Designing a minibinder against MobI(A/C)

The target is the conjugative transfer protein MobI(A/C) from Vibrio.

Target sequence: MKKIFTVDLDAESLRDEIYKRIDLIYEAVCDAQSVWMKRVALAEVNRTTVEEKTNYELRVEFSGPSFTIRWICFQFVLHGNKKTRVVKGLSIPESGRYRESQFNRAQDWELDLIKGVEESISPYRVQLKHLMKMHQTMLHLGKVSNRPVTAIPISERVTKPSHSISDYKNKYRR

Starting binder sequence: MDEEEIDKEKYKELRKKFIKVLLKLFKLAEENPKNSKDKKKFSEVFAEVLSSLVSGKYSPEELKVMIKLLKLMMKILKESS

Modelled complex:
């Protein structure tokens, strides 16, 4: 195997390589989120009742130079004579791997889909944690060396996902 | 022993630790280059980092941060393989 040195390394160069890795993970996670939305949409158009709709959403949220991959649970609460939607983010375990018990409102079909998606994305949560630790250490090195580098938010590097479950449901309806 | 000689001794020990961790990272990078599934292997990037770090002159504070960075690089290589 041949190594090729193309650039003298500094904190900024390593920072940019960290971002390249984060952005590749982001694309893979968005693909998995799309699989979730497509599968849920198919399940819901084949159902006859509103009560068979999913109570869960896989949410990808930007967080500075990186992002989080979190399951959200919806529930409706009466406030007067109007329903208010309560949104609860499920705590991400330190292992990066959700436990089945955290999805206590999931029907069997939902849980099967969640488990499939989680097999593909849960390793990425640990990778993102370590990439961000390295990122913070590189920023610290820049400060100590009197060569500070600026963090670049992921929102300036990638586009937000634009698709929704409704978009796929419209596509699948007869 | 005066403060200047103590500082030189402490710097010498810190540089020894830095070189030791650097050599461990080199060995780890050689052992795992074909296990990467990413388009661009961290082992190639880390080799570039290692080359620039060996030739540089660094303060004690820079060396401490670099040792932490090298340990994180080893962790990432182990988990990416």
């Amino acid at each position: 195997m041949k190594k090729i040195f193309t650039v003298d390394l500094d904190a900024e160069s390593l920072r940019d390589e960290i971002y390249k890795r984060i952005d590749l993970i982001y694309e893979a996670v968005c693909d998995a989120q799309s699989v979730w939305m497509k599968r849920v949409a198919l399940a819901e158009v084949n159902r006859t009742t509103v009560e068979e709709k999913t109570n869960y959403e896989l949410r990808v949220e930007f967080s500075g130079p990186s992002f989080t991959i979190r399951w959200i649970c919806f529930q409706f609460v009466l406030h007067g004579n109007k329903k208010t939607r309560v949104v609860k983010g499920l705590s991400i375990p330190e292992s990066g791997r959700y436990r089945e018990s955290q999805f206590n409102r999931a029907q069997d079909w939902e849980l099967d889909l969640i488990k499939g998606v989680e097999e593909s994305i849960s390793p990425y949560r640990v990778q993102l944690k370590h990439l961000m630790k390295m990122h913070q250490t590189m920023l610290h090195l820049g400060k100590v060396s009197n060569r500070p580098v600026t963090a670049i938010p992921i929102s300036e590097r990638v586009t937000k996902p634009s698709h929704s479950i409704s978009d796929y449901k419209n596509k699948y309806r007869r | 022993m005066d403060e200047e000689e103590i500082d030189k001794e402490k710097y010498k020990e810190l540089r020894k630790k830095f070189i030791k961790v650097l050599l461990k990272l080199f060995k780890l990078a050689e052992e795992n280059p074909k296990n990467s599934k990413d388009k661009k292997k961290f082992s190639e990037v880390f080799a570039e980092v290692l080359s620039s770090l060996v030739s540089g002159k660094y303060s004690p504070e820079e060396l401490k941060v670099m040792i932490k960075l090298l340990k994180l690089m080893m962790k990432i290589l182990k988990e990416s393989s």

Nothing here is measured: every structure and outcome is a model's prediction.

1. The binder's third helix rests K68 on target T137, and I76 on target H130, L131 and M134. What do K68M and I76Y do? By the model, this mutant is more likely to bind, and it becomes the parent sequence. M68 keeps the same partner, while Y76 also reaches target R21 and Q127 as the binder shifts. The larger ring may cover this patch better, though neither replacement is tested alone.

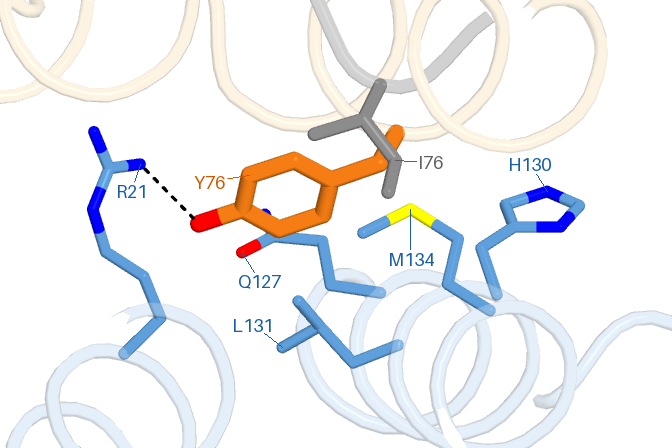
I76Y, with the old side chain gray, the new one orange, and target R21, Q127, H130, L131 and M134 blue. These views use one predicted model apiece and draw its polar contacts as dashes; the text follows the consensus of the predictions, so the two can differ.

2. In the first helix, I19 touches target L14, while F26 lies against target L14, E17, I18, R21 and M134. How does a mutant with I19Y and F26A fare? Its predicted chance of binding rises, so both replacements stay. Neither new residue holds a steady contact, but the binder shifts and its F42 settles against target E17, I18 and R21. Removing one ring may make room for another.

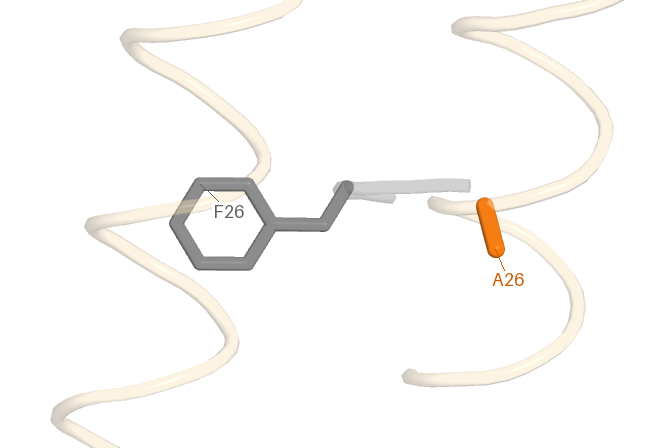
F26A, with the old binder overlaid on the new pose and no target residue near enough to draw.

3. Binder K39 grazes target R21, and E79 meets target V126 and H130. Binder E62 touches target L141 and V144 and hydrogen-bonds to S145. What follows from K39F, E62W and E79D? The model finds binding less likely, and the parent sequence stands. The binder docks differently, with W62 on target R21, I25, Q127 and L131, and D79 salt-bridged to target R147. Bulky tryptophan may fit poorly where glutamate made its hydrogen bond.

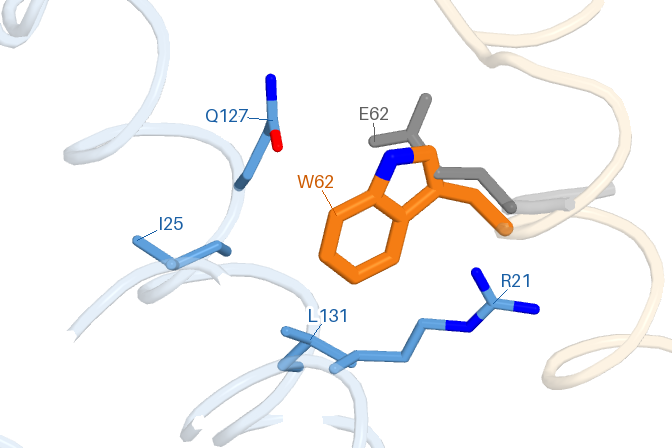
E62W beside target R21, I25, Q127 and L131, with the old binder overlaid on the new pose.

4. Binder S52 and K75 only brush target L9 and H130, respectively, while E79 rests on target V126 and H130. What about S52D, K75H and E79I? This mutant is far less likely to bind, by the model, and is dropped. The binder sits differently, and none of the new residues holds a contact. The old contacts do not explain so large a loss.

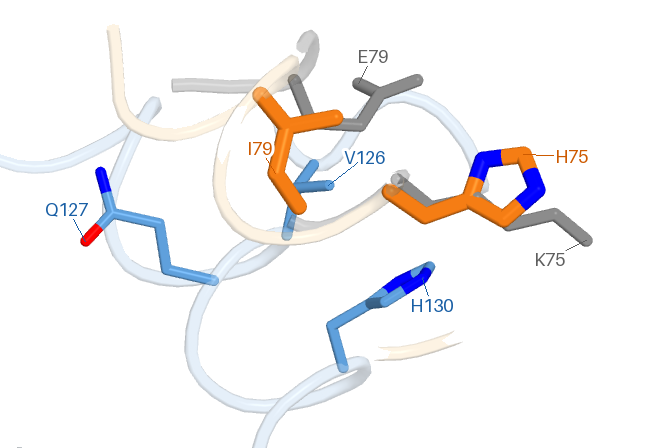
E79I and K75H with target V126, Q127 and H130.

5. What if binder K75 and E79, still by target H130, undergo the replacements K75D and E79S? Binding becomes more likely in the model, making this the parent sequence. Both new residues skim target H130, and S79 also skims V126. Such light contacts explain little, although losing a positive charge near target K133 may help.

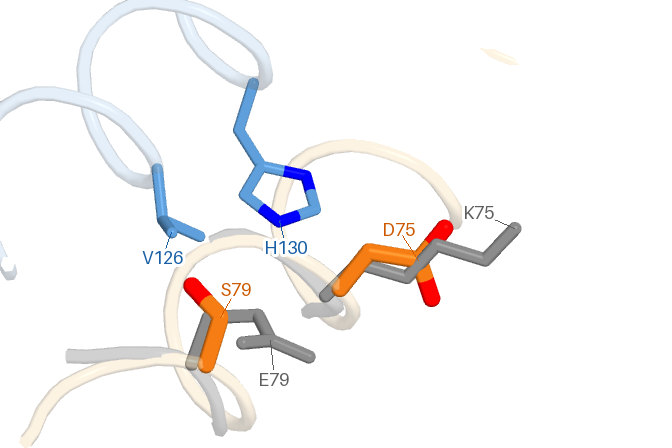
E79S and K75D with target V126 and H130.

6. Binder F42, in the second helix, nestles among target E17, I18, R21 and L131, and L72 covers target K133, M134 and T137. What comes of F42L with L72Y? The predicted likelihood of binding falls sharply, and the mutant is discarded. In a shifted pose, L42 only grazes target L141, while Y72 meets target A11, L14 and L141. Losing the phenylalanine may unseat the binder, but the two effects cannot be separated here.

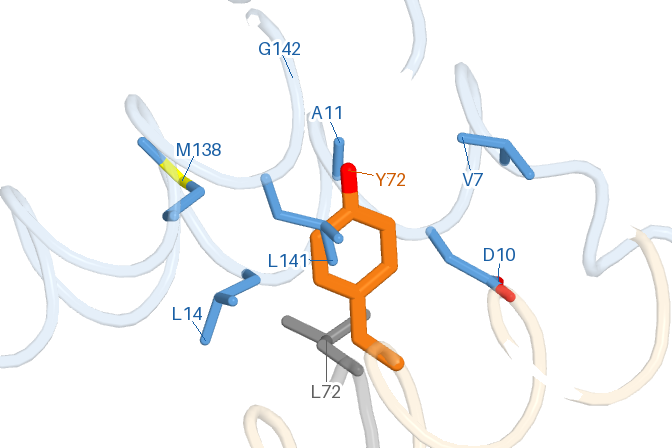
L72Y near target A11, L14 and L141, with the old binder overlaid on the new pose.

7. Binder D38 forms a salt bridge with target R21, V49 touches target L9 and L14, and Y76 spans target Q127, H130, L131 and M134. How do D38S, V49Y and Y76R affect the design? The model rates it far less likely to bind, so the parent sequence remains. The mutant cannot be placed reliably. Plausibly, breaking the salt bridge and putting a charge against the target's nonpolar L131 and M134 both hurt.

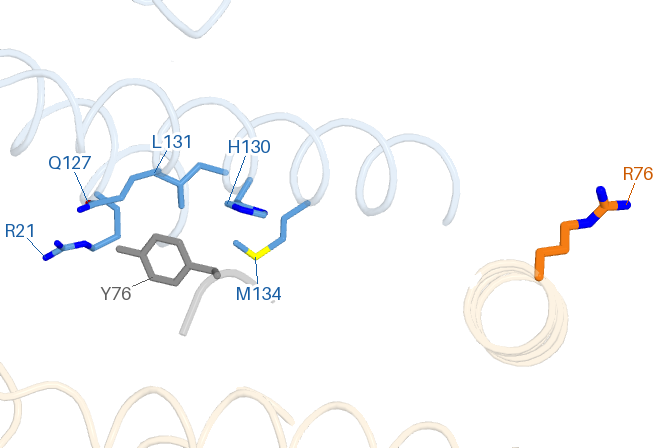
Y76R overlaid on the earlier pose, with target R21, Q127, H130, L131 and M134.

8. Along the second helix, F42 meets target E17, I18, R21 and L131, V49 meets target L9 and L14, and L53 meets target D10. What results from F42L, V49P and L53E? Binding is less likely by the model, and none is kept. As the pose shifts, L42 retains only target E17 and R21, P49 brushes target K3 and F5, and E53 has no lasting partner. Thinner nonpolar packing may contribute, and proline can distort a helix.

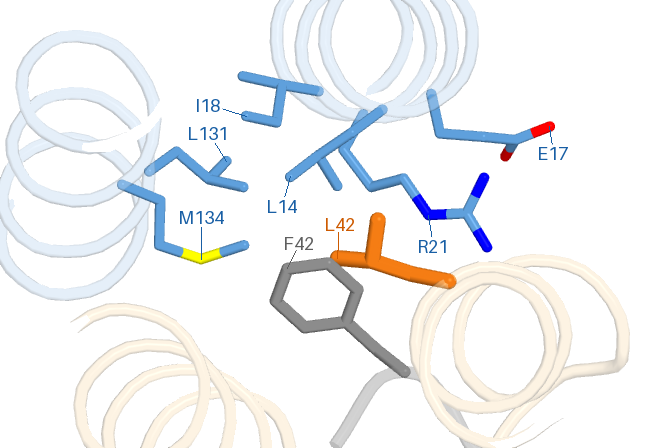
F42L with target L14, E17, I18, R21, L131 and M134.

9. Binder F42 and L53 have those same partners, and V65 leans on target H140 and L141. Where do F42Y, L53Q and V65M lead? They give a mutant the model considers far less likely to bind, which is set aside. M65 adds target V144, but Y42 and Q53 lose steady contact, and binder Y76 leaves target H130 and M134. The site around binder position 42 may not tolerate an added hydroxyl.

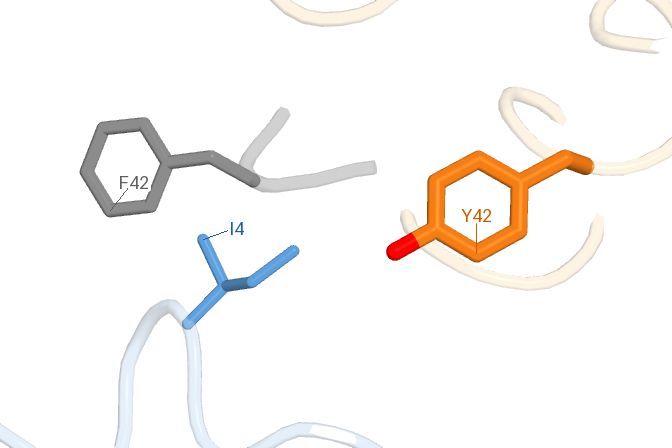
F42Y and target I4, with the old binder overlaid on the new pose.

10. Binder F46 presses on target L14, I18 and M134, L72 covers target K133, M134 and T137, and S79 skims target V126 and H130. What is the effect of F46L, L72V and S79Y? The modelled chance of binding drops, leaving the parent sequence in place. Y79 engages its partners more fully, but L46 merely grazes target L14, and V72 loses target T137. The smaller side chains probably leave the area around target M134 underfilled.

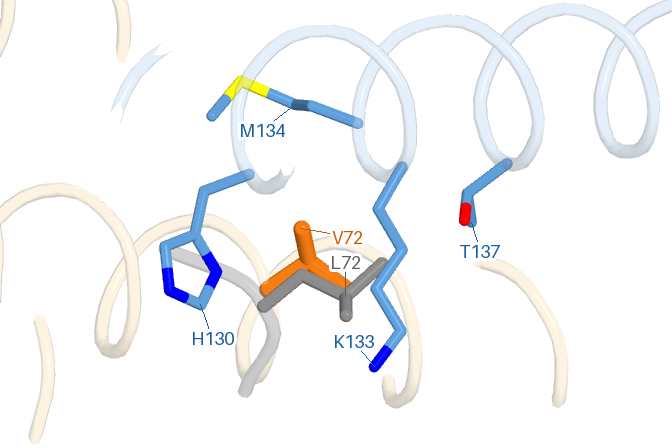
L72V with target H130, K133, M134 and T137.

11. Binder L50 touches target L14, E61 touches target V144, and L69 sits on target M134, T137 and M138. How do L50G, E61D and L69A turn out? By the model, the mutant is less likely to bind, and it is not retained. G50 loses its contact, while D61 and A69 scarcely reach the old partners. Shortening all three likely loosens the packing, and glycine may weaken the helix.

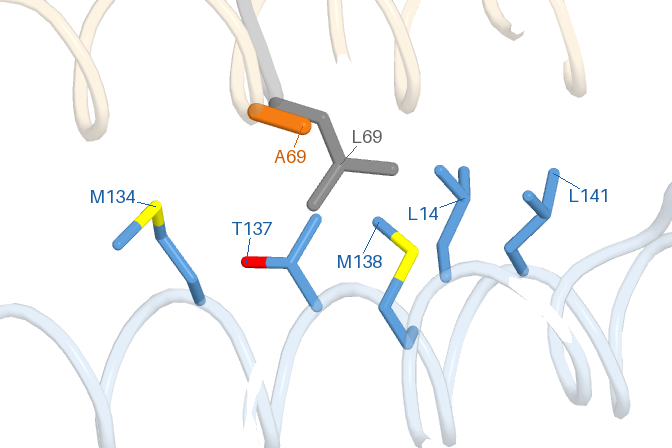
L69A with target L14, M134, T137, M138 and L141.

12. Binder E62 contacts target L141 and hydrogen-bonds to S145, while L69 still lies on target M134, T137 and M138. What happens with E62A and L69E? Binding becomes far less likely in the prediction, so both are rejected. No dependable pose emerges. Burying a carboxylate against methionines is probably costly, and alanine cannot supply a side-chain hydrogen bond.

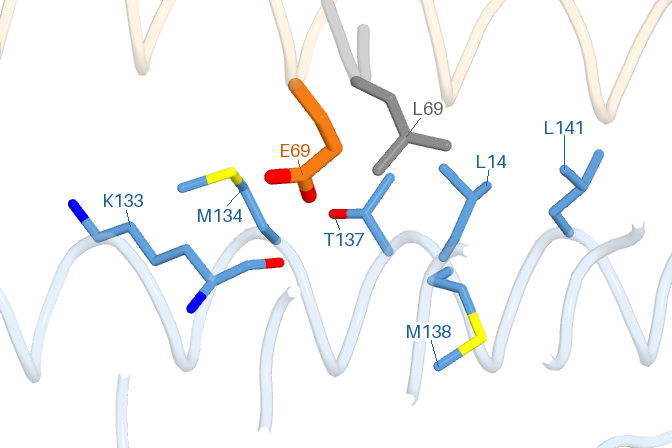
L69E overlaid on the earlier pose, near target M134, T137 and M138.

13. Binder K39 grazes target R21, the loop residue Y58 grazes target R147, and V65 rests on target H140 and L141. What do K39V, Y58E and V65Y bring? The model judges this mutant more likely to bind, and it becomes the parent sequence. V39 stays in light contact and E58 has none, while Y65 extends to target V144 and Y76 regains target R21. Broader coverage by the new ring is a plausible reason, though it is not isolated.

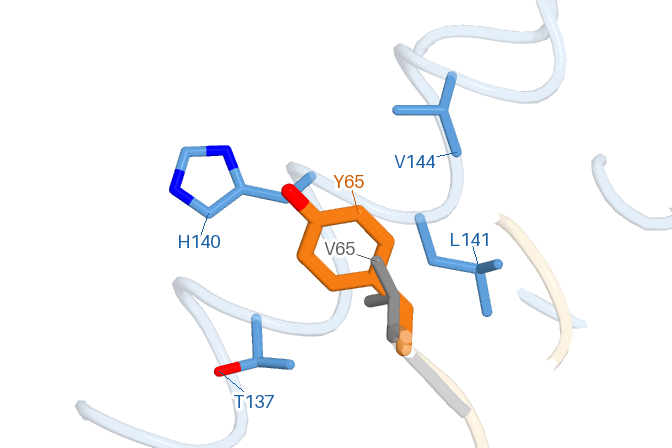
V65Y with target T137, H140, L141 and V144.

14. Binder F42 remains among target E17, I18, R21 and L131, and L53 now only brushes target D10 and L14. How does F42A with L53F compare? It is far less likely to bind, by the model, and the parent sequence is kept. The binder adopts another pose, with A42 just reaching target T137 and F53 lacking a steady partner. Leucine, tyrosine and alanine at binder position 42 all accompany losses, suggesting a preference for phenylalanine.

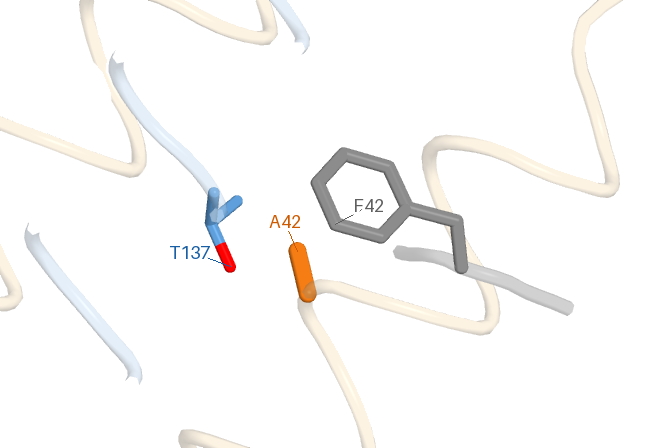
F42A and target T137, with the old binder overlaid on the new pose.

15. Binder V49 touches target L14, and L72 lies across target K133, M134 and T137. What do V49I and L72Y yield? The predicted likelihood of binding goes up, and both are carried forward. I49 adds target S13 and Y72 keeps the leucine's partners, although binder Y76 loses target H130. Fuller packing may explain the gain. Since Y72 is tolerated here, F42L looks the likelier culprit in mutant 6, though the parent sequences differ.

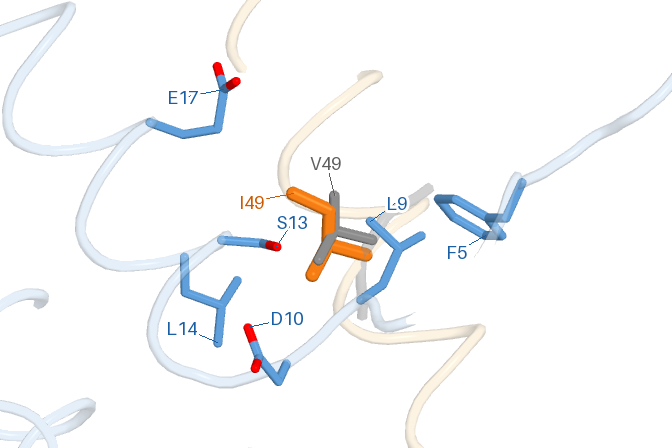
V49I with target F5, L9, D10, S13, L14 and E17.

Mutant 15 is the best overall, with a confidently predicted interface, and by the model it is far more likely to bind than the starting design.

Final binder sequence: MDEEEIDKEKYKELRKKFYKVLLKLAKLAEENPKNSKDVKKFSEVFAEILSSLVSGKESPEELKYMIMLLKYMMDYLKSSS

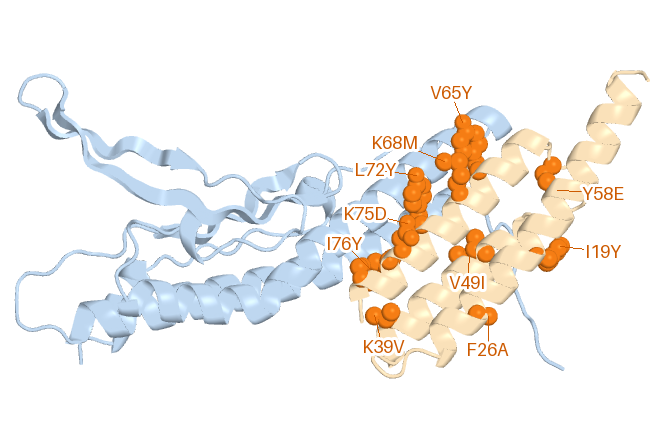
The final complex, with the target pale blue, the binder pale orange, and side chains that differ from the start as orange spheres.

The predictions favor a binder that lays large, mostly nonpolar side chains from two helices against this target. On the second helix, these are phenylalanine at 42 against target E17, R21 and L131, phenylalanine at 46 against target L14, I18 and M134, and aliphatic I49 and L50 on target L14. On the third, L69 and M73 cover target M134, while M66 and M68 meet target L141 and T137, respectively. Tyrosines at 65, 72 and 76 suit patches that mix polar and nonpolar groups. The favored designs also keep acidic D38 for target R21 and E62 for target S145, with small polar residues at 75 and 79.

The predictions argue against replacing binder F42, shrinking F46, L50 or L69, placing a charge at 69 or 76, and putting proline or glycine in the second helix's contact face. Every mutant combines several replacements, so each of these preferences is an inference.